Q: What are the two sequences?

A: The target is an RNA polymerase sigma subunit from Actinomycetota, possibly a single domain: MARRDPGSEGAEGFVRRLCVDHGDAVFGWALTRFGDRRDAEEVVAETMVRAWRGHAQFDPERGSERAWVFGIARNTAVDHFRRGRSHLRLVSDSEMSEEVVTDDSVERIAEATLVRDALEVVSDLHREVLVLAHYGGMTVQEIAARLGVPTGTVKSRLYYAMRSLRAALEERGILR

The starting binder is a nanobody, numbered sequentially rather than by an antibody scheme: EVQLVESGGGLVQAGGSLRLSCVASGIDFDEFFMAWYRQPPGNERDWVATILGSLPFYADSVKGRFTVSRDNAKNTLYLQMNSLEPEDTATYYCWDYETGIWGQGTLVTVSS

Computed backbone of the complex, before any changes:
């Protein structure tokens, strides 16, 4: 009578499997971008909410499950940053030493925090394209489509935005 | 119109337990996605937990101590909070992903 198909595991079963197969990768990816575990945890949860909502649209014939989940994670990260839910923390030596796993992880998390702070001091126009590029991982073409502007405009904005970001990082002692 | 009403907050000693409720109206509870957030005094709102169907997600700070669950027949989201610590003191909010609507919040105070 009723037949089982790949979708018969339902949205919940699909998302549970995505958590097992990709959750740690999404978490690590988000952690490097936000520099805060609470942000990364929240991004994983919201990624899975969006994966549930869109599970019927996943087509294994058109792309890998990992690529599909990371497409969602990138958009989730952009939205997370924009909603102002990202945490600005002054990381103390004692807090870092208790939660740090490796020296490379410490430097990446610290740099991500400093980049996030620098993004708050650049112009709104520059921040917009930097957020889409950094948190969203978007190409010039994708940014142009998202913003409804020509690709040449995006290239120009990114050029000046990167210069502004570098200047802000140099003032904060991160770059030389 | 969507409304979310939290309740169950109060004063509790460290190590104690509380169960928060969030009653939802004006939404289809079977297909919606909800979360608990909290706002400590003088701080930003922090994500606490999300539930998708029966699949829960937790912030590391509450894992093993808090349990999120739902009762679709009562249109209610729950947060069972055990082994409470003073750091758990906050106003707790439920939030609906679909509409972006927040409840009014319920205050939890954990005394040492």
């Amino acid at each position: 009578m009723a037949r089982r198909d790949p979708g018969s595991e339902g949205a919940e079963g699909f998302v549970r499997r995505l958590c097992v197969d990709h959750g740690d990768a999404v978490f690590g990816w988000a952690l490097t971008r936000f520099g805060d575990r609470r942000d990364a945890e929240e991004v994983v949860a919201e990624t899975m909410v969006r994966a549930w909502r869109g599970h019927a649209q996943f087509d294994p014939e058109r792309g890998s499950e990992r690529a599909w989940v990371f497409g969602i994670a990138r958009n989730t990260a952009v939205d997370h940053f924009r909603r102002g839910r990202s945490h600005l923390r002054l990381v103390s030596d004692s807090e870092m030493s208790e939660e740090v796993v490796t020296d490379d992880s410490v430097e990446r998390i610290a740099e991500a925090t400093l980049v996030r702070d620098a993004l708050e001091v650049v112009s709104d126009l520059h921040r917009e394209v930097l957020v889409l590029a950094h948190y969203g991982g978007m190409t010039v073409q994708e940014i142009a489509a998202r913003l409804g502007v020509p690709t040449g405009t995006v290239k120009s904005r990114l050029y000046y935005a990167m210069r502004s970001l570098r200047a802000a990082l140099e003032e904060r002692g991160i770059l030389r | 119109e969507v409304q979310l009403v939290e309740s169950g907050g109060g004063l509790v000693q460290a190590g104690g337990s509380l169960r928060l409720s969030c009653v939802a109206s004006g939404i289809d509870f079977d297909e919606f996605f909800m979360a608990w957030y909290r706002q400590p005094p003088g701080n930003e709102r922090d994500w606490v937990a999300t539930i998708l169907g029966s699949l829960p997600f937790y912030a590391d700070s509450v894992k093993g101590r808090f349990t999120v669950s739902r009762d679709n027949a009562k249109n209610t989201l729950y947060l069972q909070m055990n082994s409470l610590e003073p750091e758990d003191t906050a106003t707790y909010y439920c939030w609906d992903y679909e509409t972006g609507i927040w409840g009014q919040g319920t205050l939890v105070t954990v005394s040492s």

Q: Where does it sit?

A: Mostly on target helices, where nonpolar V15, C19, A45, M48, V49 and W52 lie among charged E12, R16, R38, E41, E42 and R53. The structures and the effect of each replacement are computed predictions, not measurements. Each mutant is compared with the parent, the best design so far.

Q: What does L55F do in CDR2?

A: It ranks far lower. The parent's leucine rests against target E12, V15 and R16, while the mutant has no reliable placement. A rigid ring may fit poorly there.

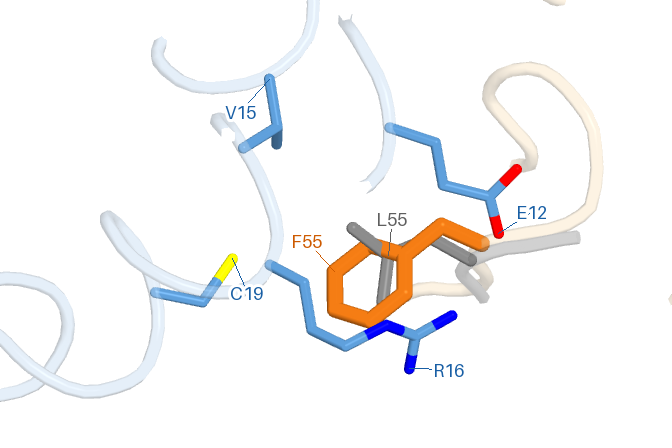
L55F near target E12, V15, R16 and C19, with the old side chain gray, the new one orange and target residues blue. The close-ups each come from a single predicted structure, whose polar contacts are dashed; the text counts only contacts that most of the models share.

Q: And F33L/Y97I?

A: Predicted affinity is much lower. Binder F33, in CDR1, lies against target V49, W52 and R53; Y97, in CDR3, touches V49 and makes a backbone hydrogen bond with R53. With both rings gone the model finds no convincing complex, and either replacement could be responsible.

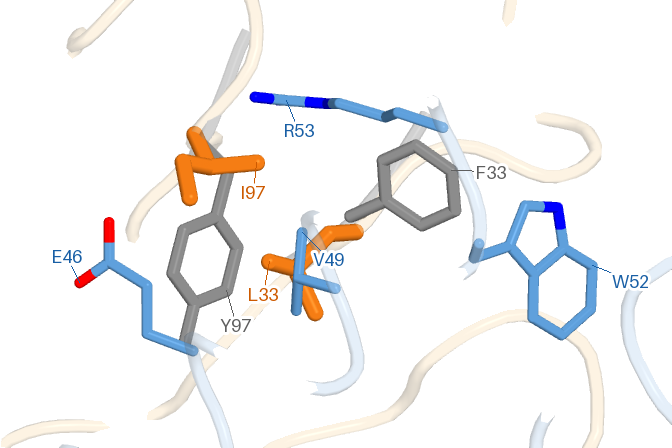
F33L/Y97I beside target V49, W52 and R53.

Q: What about F33Y/L55T?

A: The calculation strongly disfavors it. One replacement adds a hydroxyl near target V49 and W52, and the other puts a short polar side chain by V15. The binding position becomes uncertain, and their effects cannot be separated.

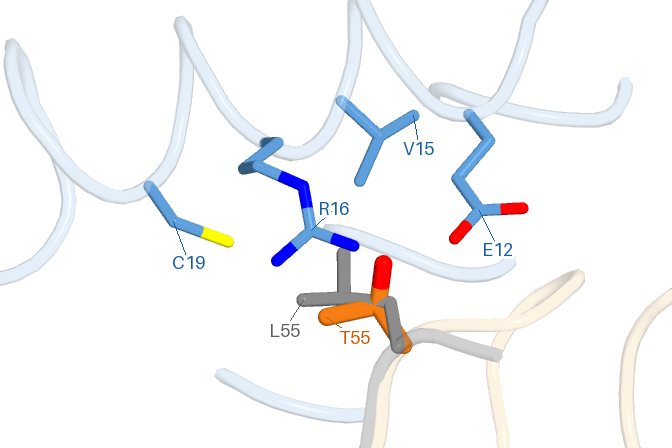
L55T with target E12, V15 and R16.

Q: How does L55M/E98D fare?

A: It is expected to be a stronger binder and becomes the parent. Methionine keeps leucine's contacts and also reaches target W52, while D98 in CDR3 preserves the salt bridge to target R53. Elsewhere, binder S54 gains a hydrogen bond to target R16 and binder E44 meets H87, though binder D46 loses its bonds to R38 and H87. Methionine's flexible reach may help, but neither replacement is tested alone.

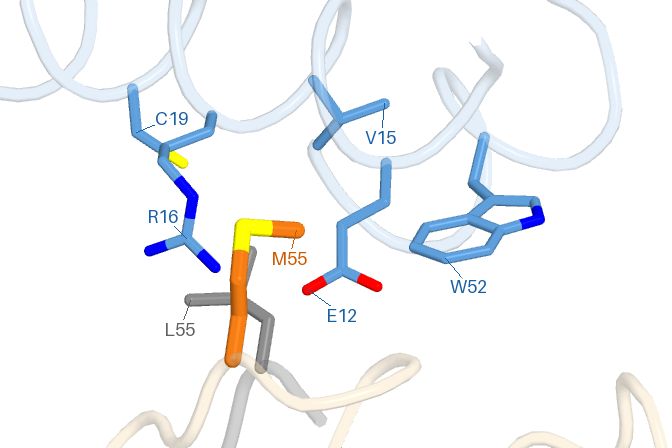
L55M among target E12, V15, R16 and W52.

Q: What happens with L52Y/A59R, both in CDR2?

A: This mutant ranks far below the parent. Binder L52 sits against target M48, V49 and W52, and A59 only grazes target E41. Either larger side chain might crowd the interface, but there is no dependable model to show which.

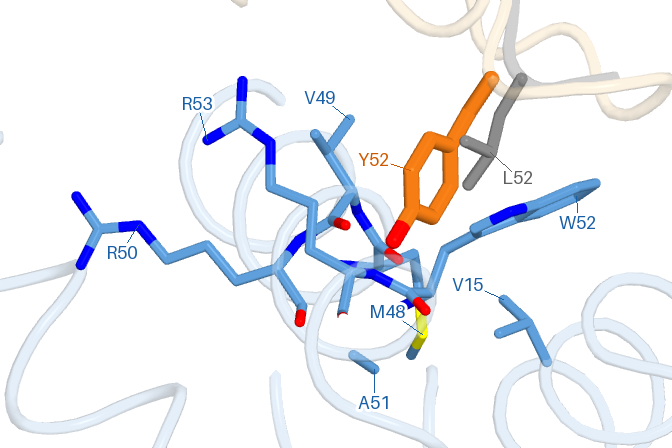
L52Y near target M48, V49 and W52.

Q: And M55V?

A: A much weaker binder is expected. Methionine spans target E12, V15, R16 and W52, whereas the valine mutant is not placed with confidence. Valine is probably too short, and its branch next to the backbone may be awkward.

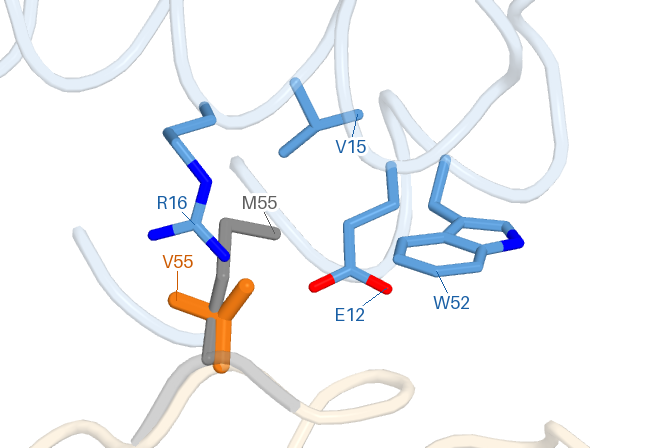
M55V beside target E12, V15, R16 and W52.

Q: What is the result of F33E/F57Y?

A: Predicted affinity falls sharply, with no clear binding arrangement. Glutamate brings charge toward target V49 and W52. Tyrosine adds a hydroxyl where binder F57, in CDR2, contacts target C19, A45 and M48. Both could be costly on nonpolar surfaces.

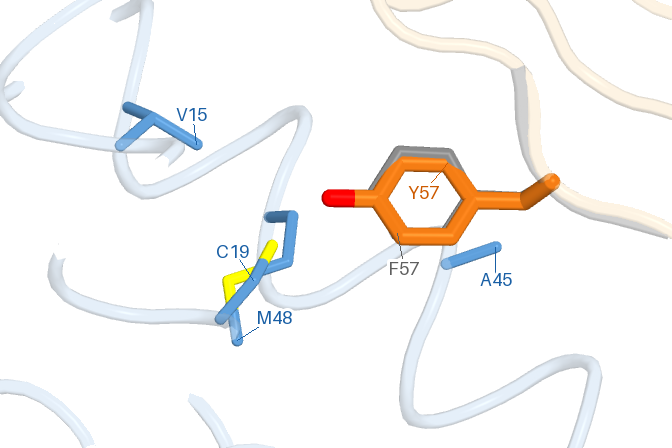
F57Y with target V15, C19, A45 and M48.

Q: How about E31K/F57R?

A: It is heavily disfavored by the calculation, and its placement is doubtful. Binder E31, in CDR1, has no lasting target contact. Arginine at 57 brings charge to the patch around target M48, making it the likelier cause, though the charge reversal at 31 may also matter.

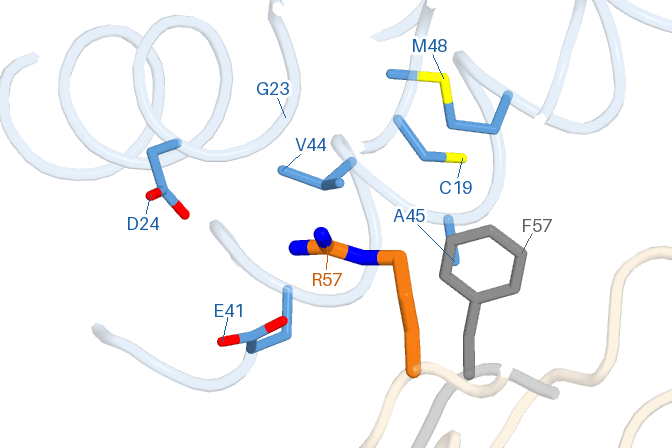
F57R near target C19, E41, A45 and M48.

Q: What does F57Y do alone?

A: It ranks far lower. One added hydroxyl leaves the complex poorly defined, perhaps because target C19, A45 and M48 offer it little room or no good hydrogen-bond partner. This could account for the F33E/F57Y result, so F33E's own effect is unknown.

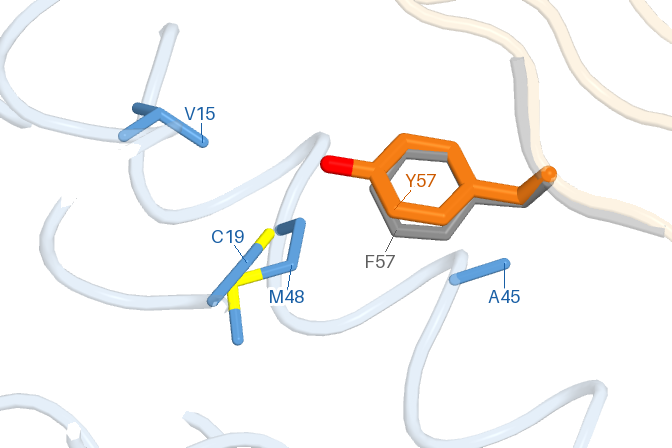
F57Y beside target C19, A45 and M48.

Q: And L52R?

A: The mutant is expected to bind much more weakly, and no trustworthy complex emerges. A long, charged side chain probably cannot substitute for leucine against nonpolar target M48, V49 and W52.

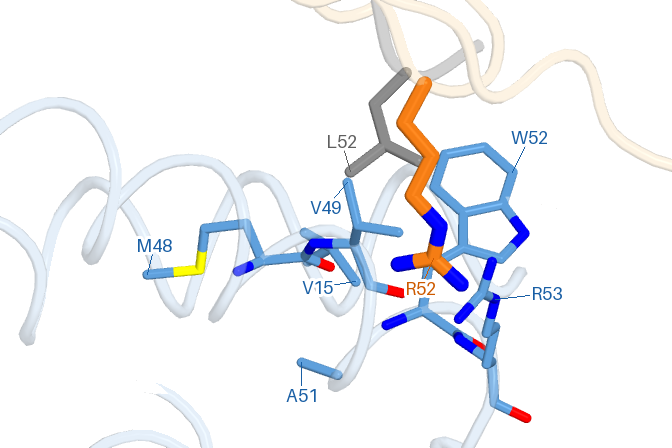
L52R among target M48, V49 and W52.

Q: What about G53L/F57V?

A: Predicted affinity is far lower, and the fit to the target is unresolved. Binder G53, in CDR2, just brushes target E12 and W52. Leucine could crowd them or strain the loop, while valine at 57 could cover too little of target M48.

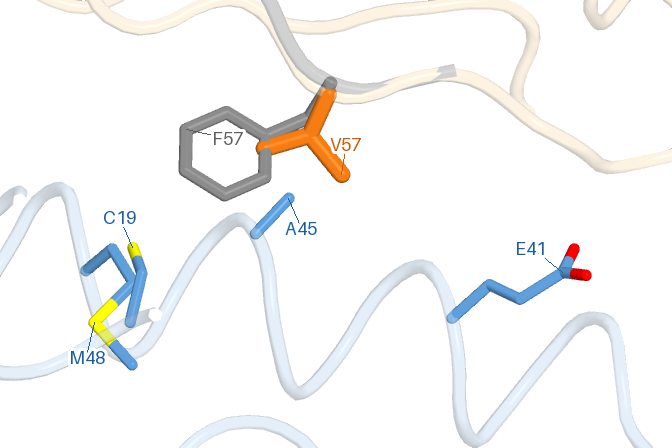
F57V near target C19, A45 and M48.

Q: What does F33P do?

A: The calculation favors it, and it is carried forward. Proline keeps the contacts with target V49 and W52 but gives up R53. The binder shifts, and its D46 regains the salt bridge to target R38. Binder L52 loses V49, M55 loses W52, and S54 loses its bond to R16. The contacts alone do not explain the gain; proline may stiffen CDR1 usefully.

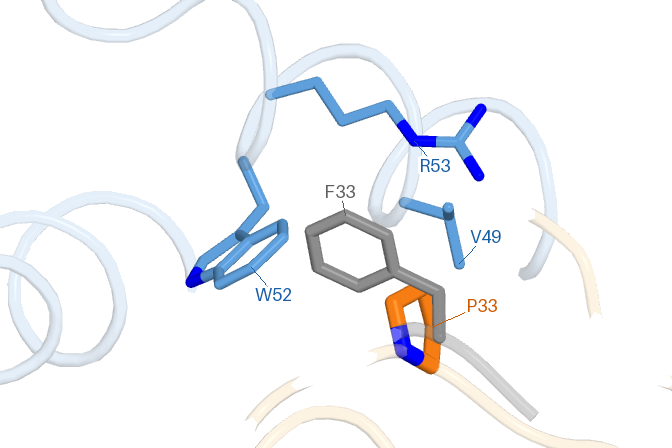
F33P beside target V49, W52 and R53.

Q: How does F57I/T99N compare?

A: It ranks higher and becomes the parent. Isoleucine holds on to target M48 but loses C19 and A45, while CDR3 position 99 has no persistent contact before or after. The binder shifts again, returning its L52 to target V49. A smaller side chain at 57 may allow better seating, but T99N could contribute indirectly.

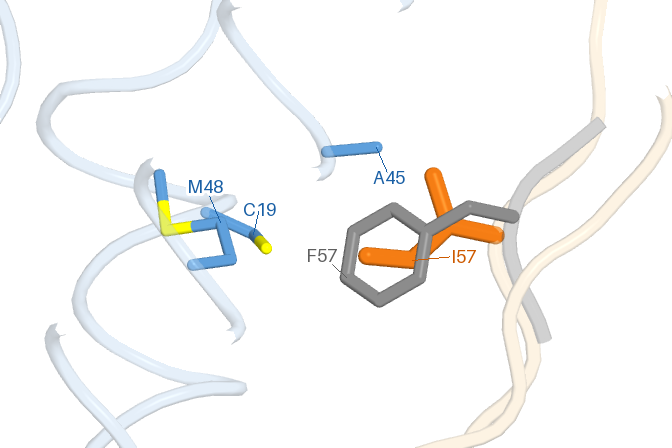
F57I with target C19, A45 and M48.

Q: And I57M?

A: Predicted affinity is about the same, so isoleucine stays. Methionine touches target A45 as well as M48, with no evident benefit.

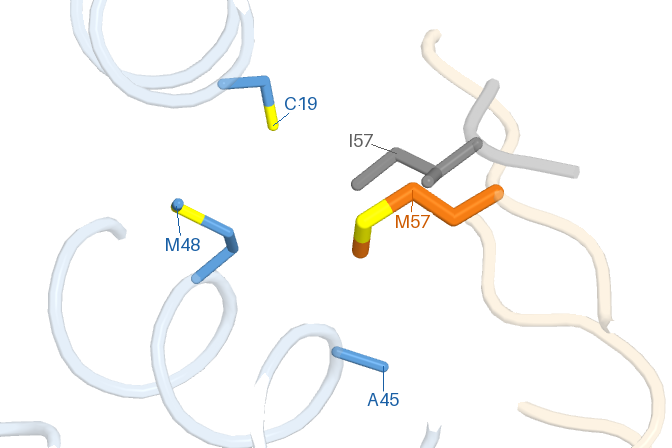
I57M near target C19, A45 and M48.

Q: What about I57L?

A: It ranks roughly level with the parent, which is kept. Leucine also contacts target A45 and M48, suggesting that these similarly sized nonpolar side chains are interchangeable here.

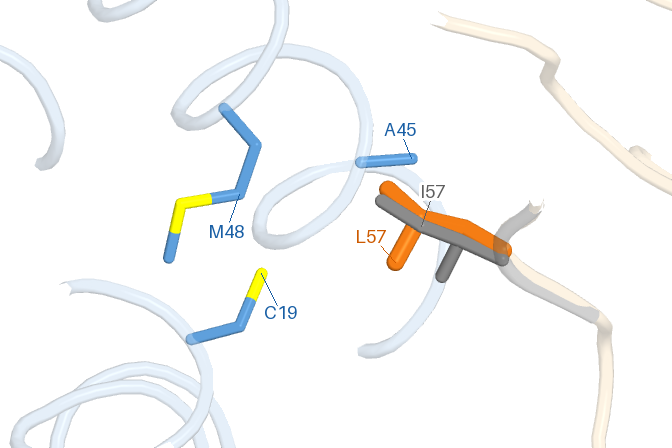
I57L beside target C19, A45 and M48.

Q: Which design is best overall?

A: The one carrying F33P/L55M/F57I/E98D/T99N, which ranks far above the start and has a confidently predicted interface: EVQLVESGGGLVQAGGSLRLSCVASGIDFDEFPMAWYRQPPGNERDWVATILGSMPIYADSVKGRFTVSRDNAKNTLYLQMNSLEPEDTATYYCWDYDNGIWGQGTLVTVSS

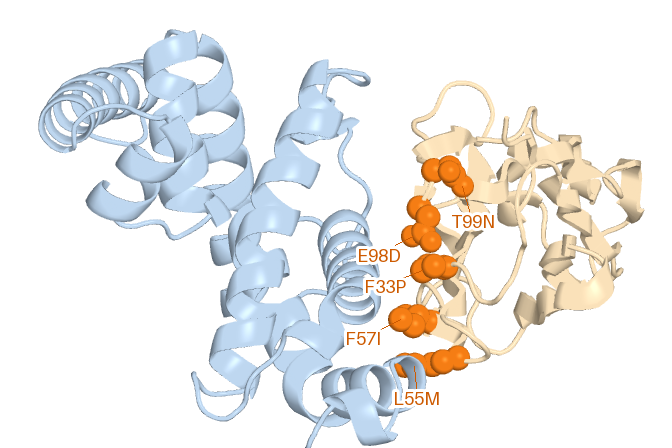
The final complex, with the target pale blue, the binder pale orange and the side chains that differ from the start as orange spheres.

Q: What does this target want from a binder?

A: The predictions favor nonpolar side chains of moderate size along its helices. In the binder, that means proline at 33 against target V49 and W52, leucine at 52 against M48, V49 and W52, methionine at 55 along E12, V15, R16 and C19, and isoleucine, leucine or methionine at 57 on M48.

Around this core, the best design pairs binder D98 with target R53 and D46 with R38. Binder S54, Y37 and D60 hydrogen-bond to target E12, E42 and E41 respectively, while binder W47 covers A45 and Y97 touches V49. Most of these supporting positions are never varied.

The clearest things to avoid are arginine at 52, phenylalanine or valine at 55, and tyrosine at 57, each strongly disfavored by the calculation on its own.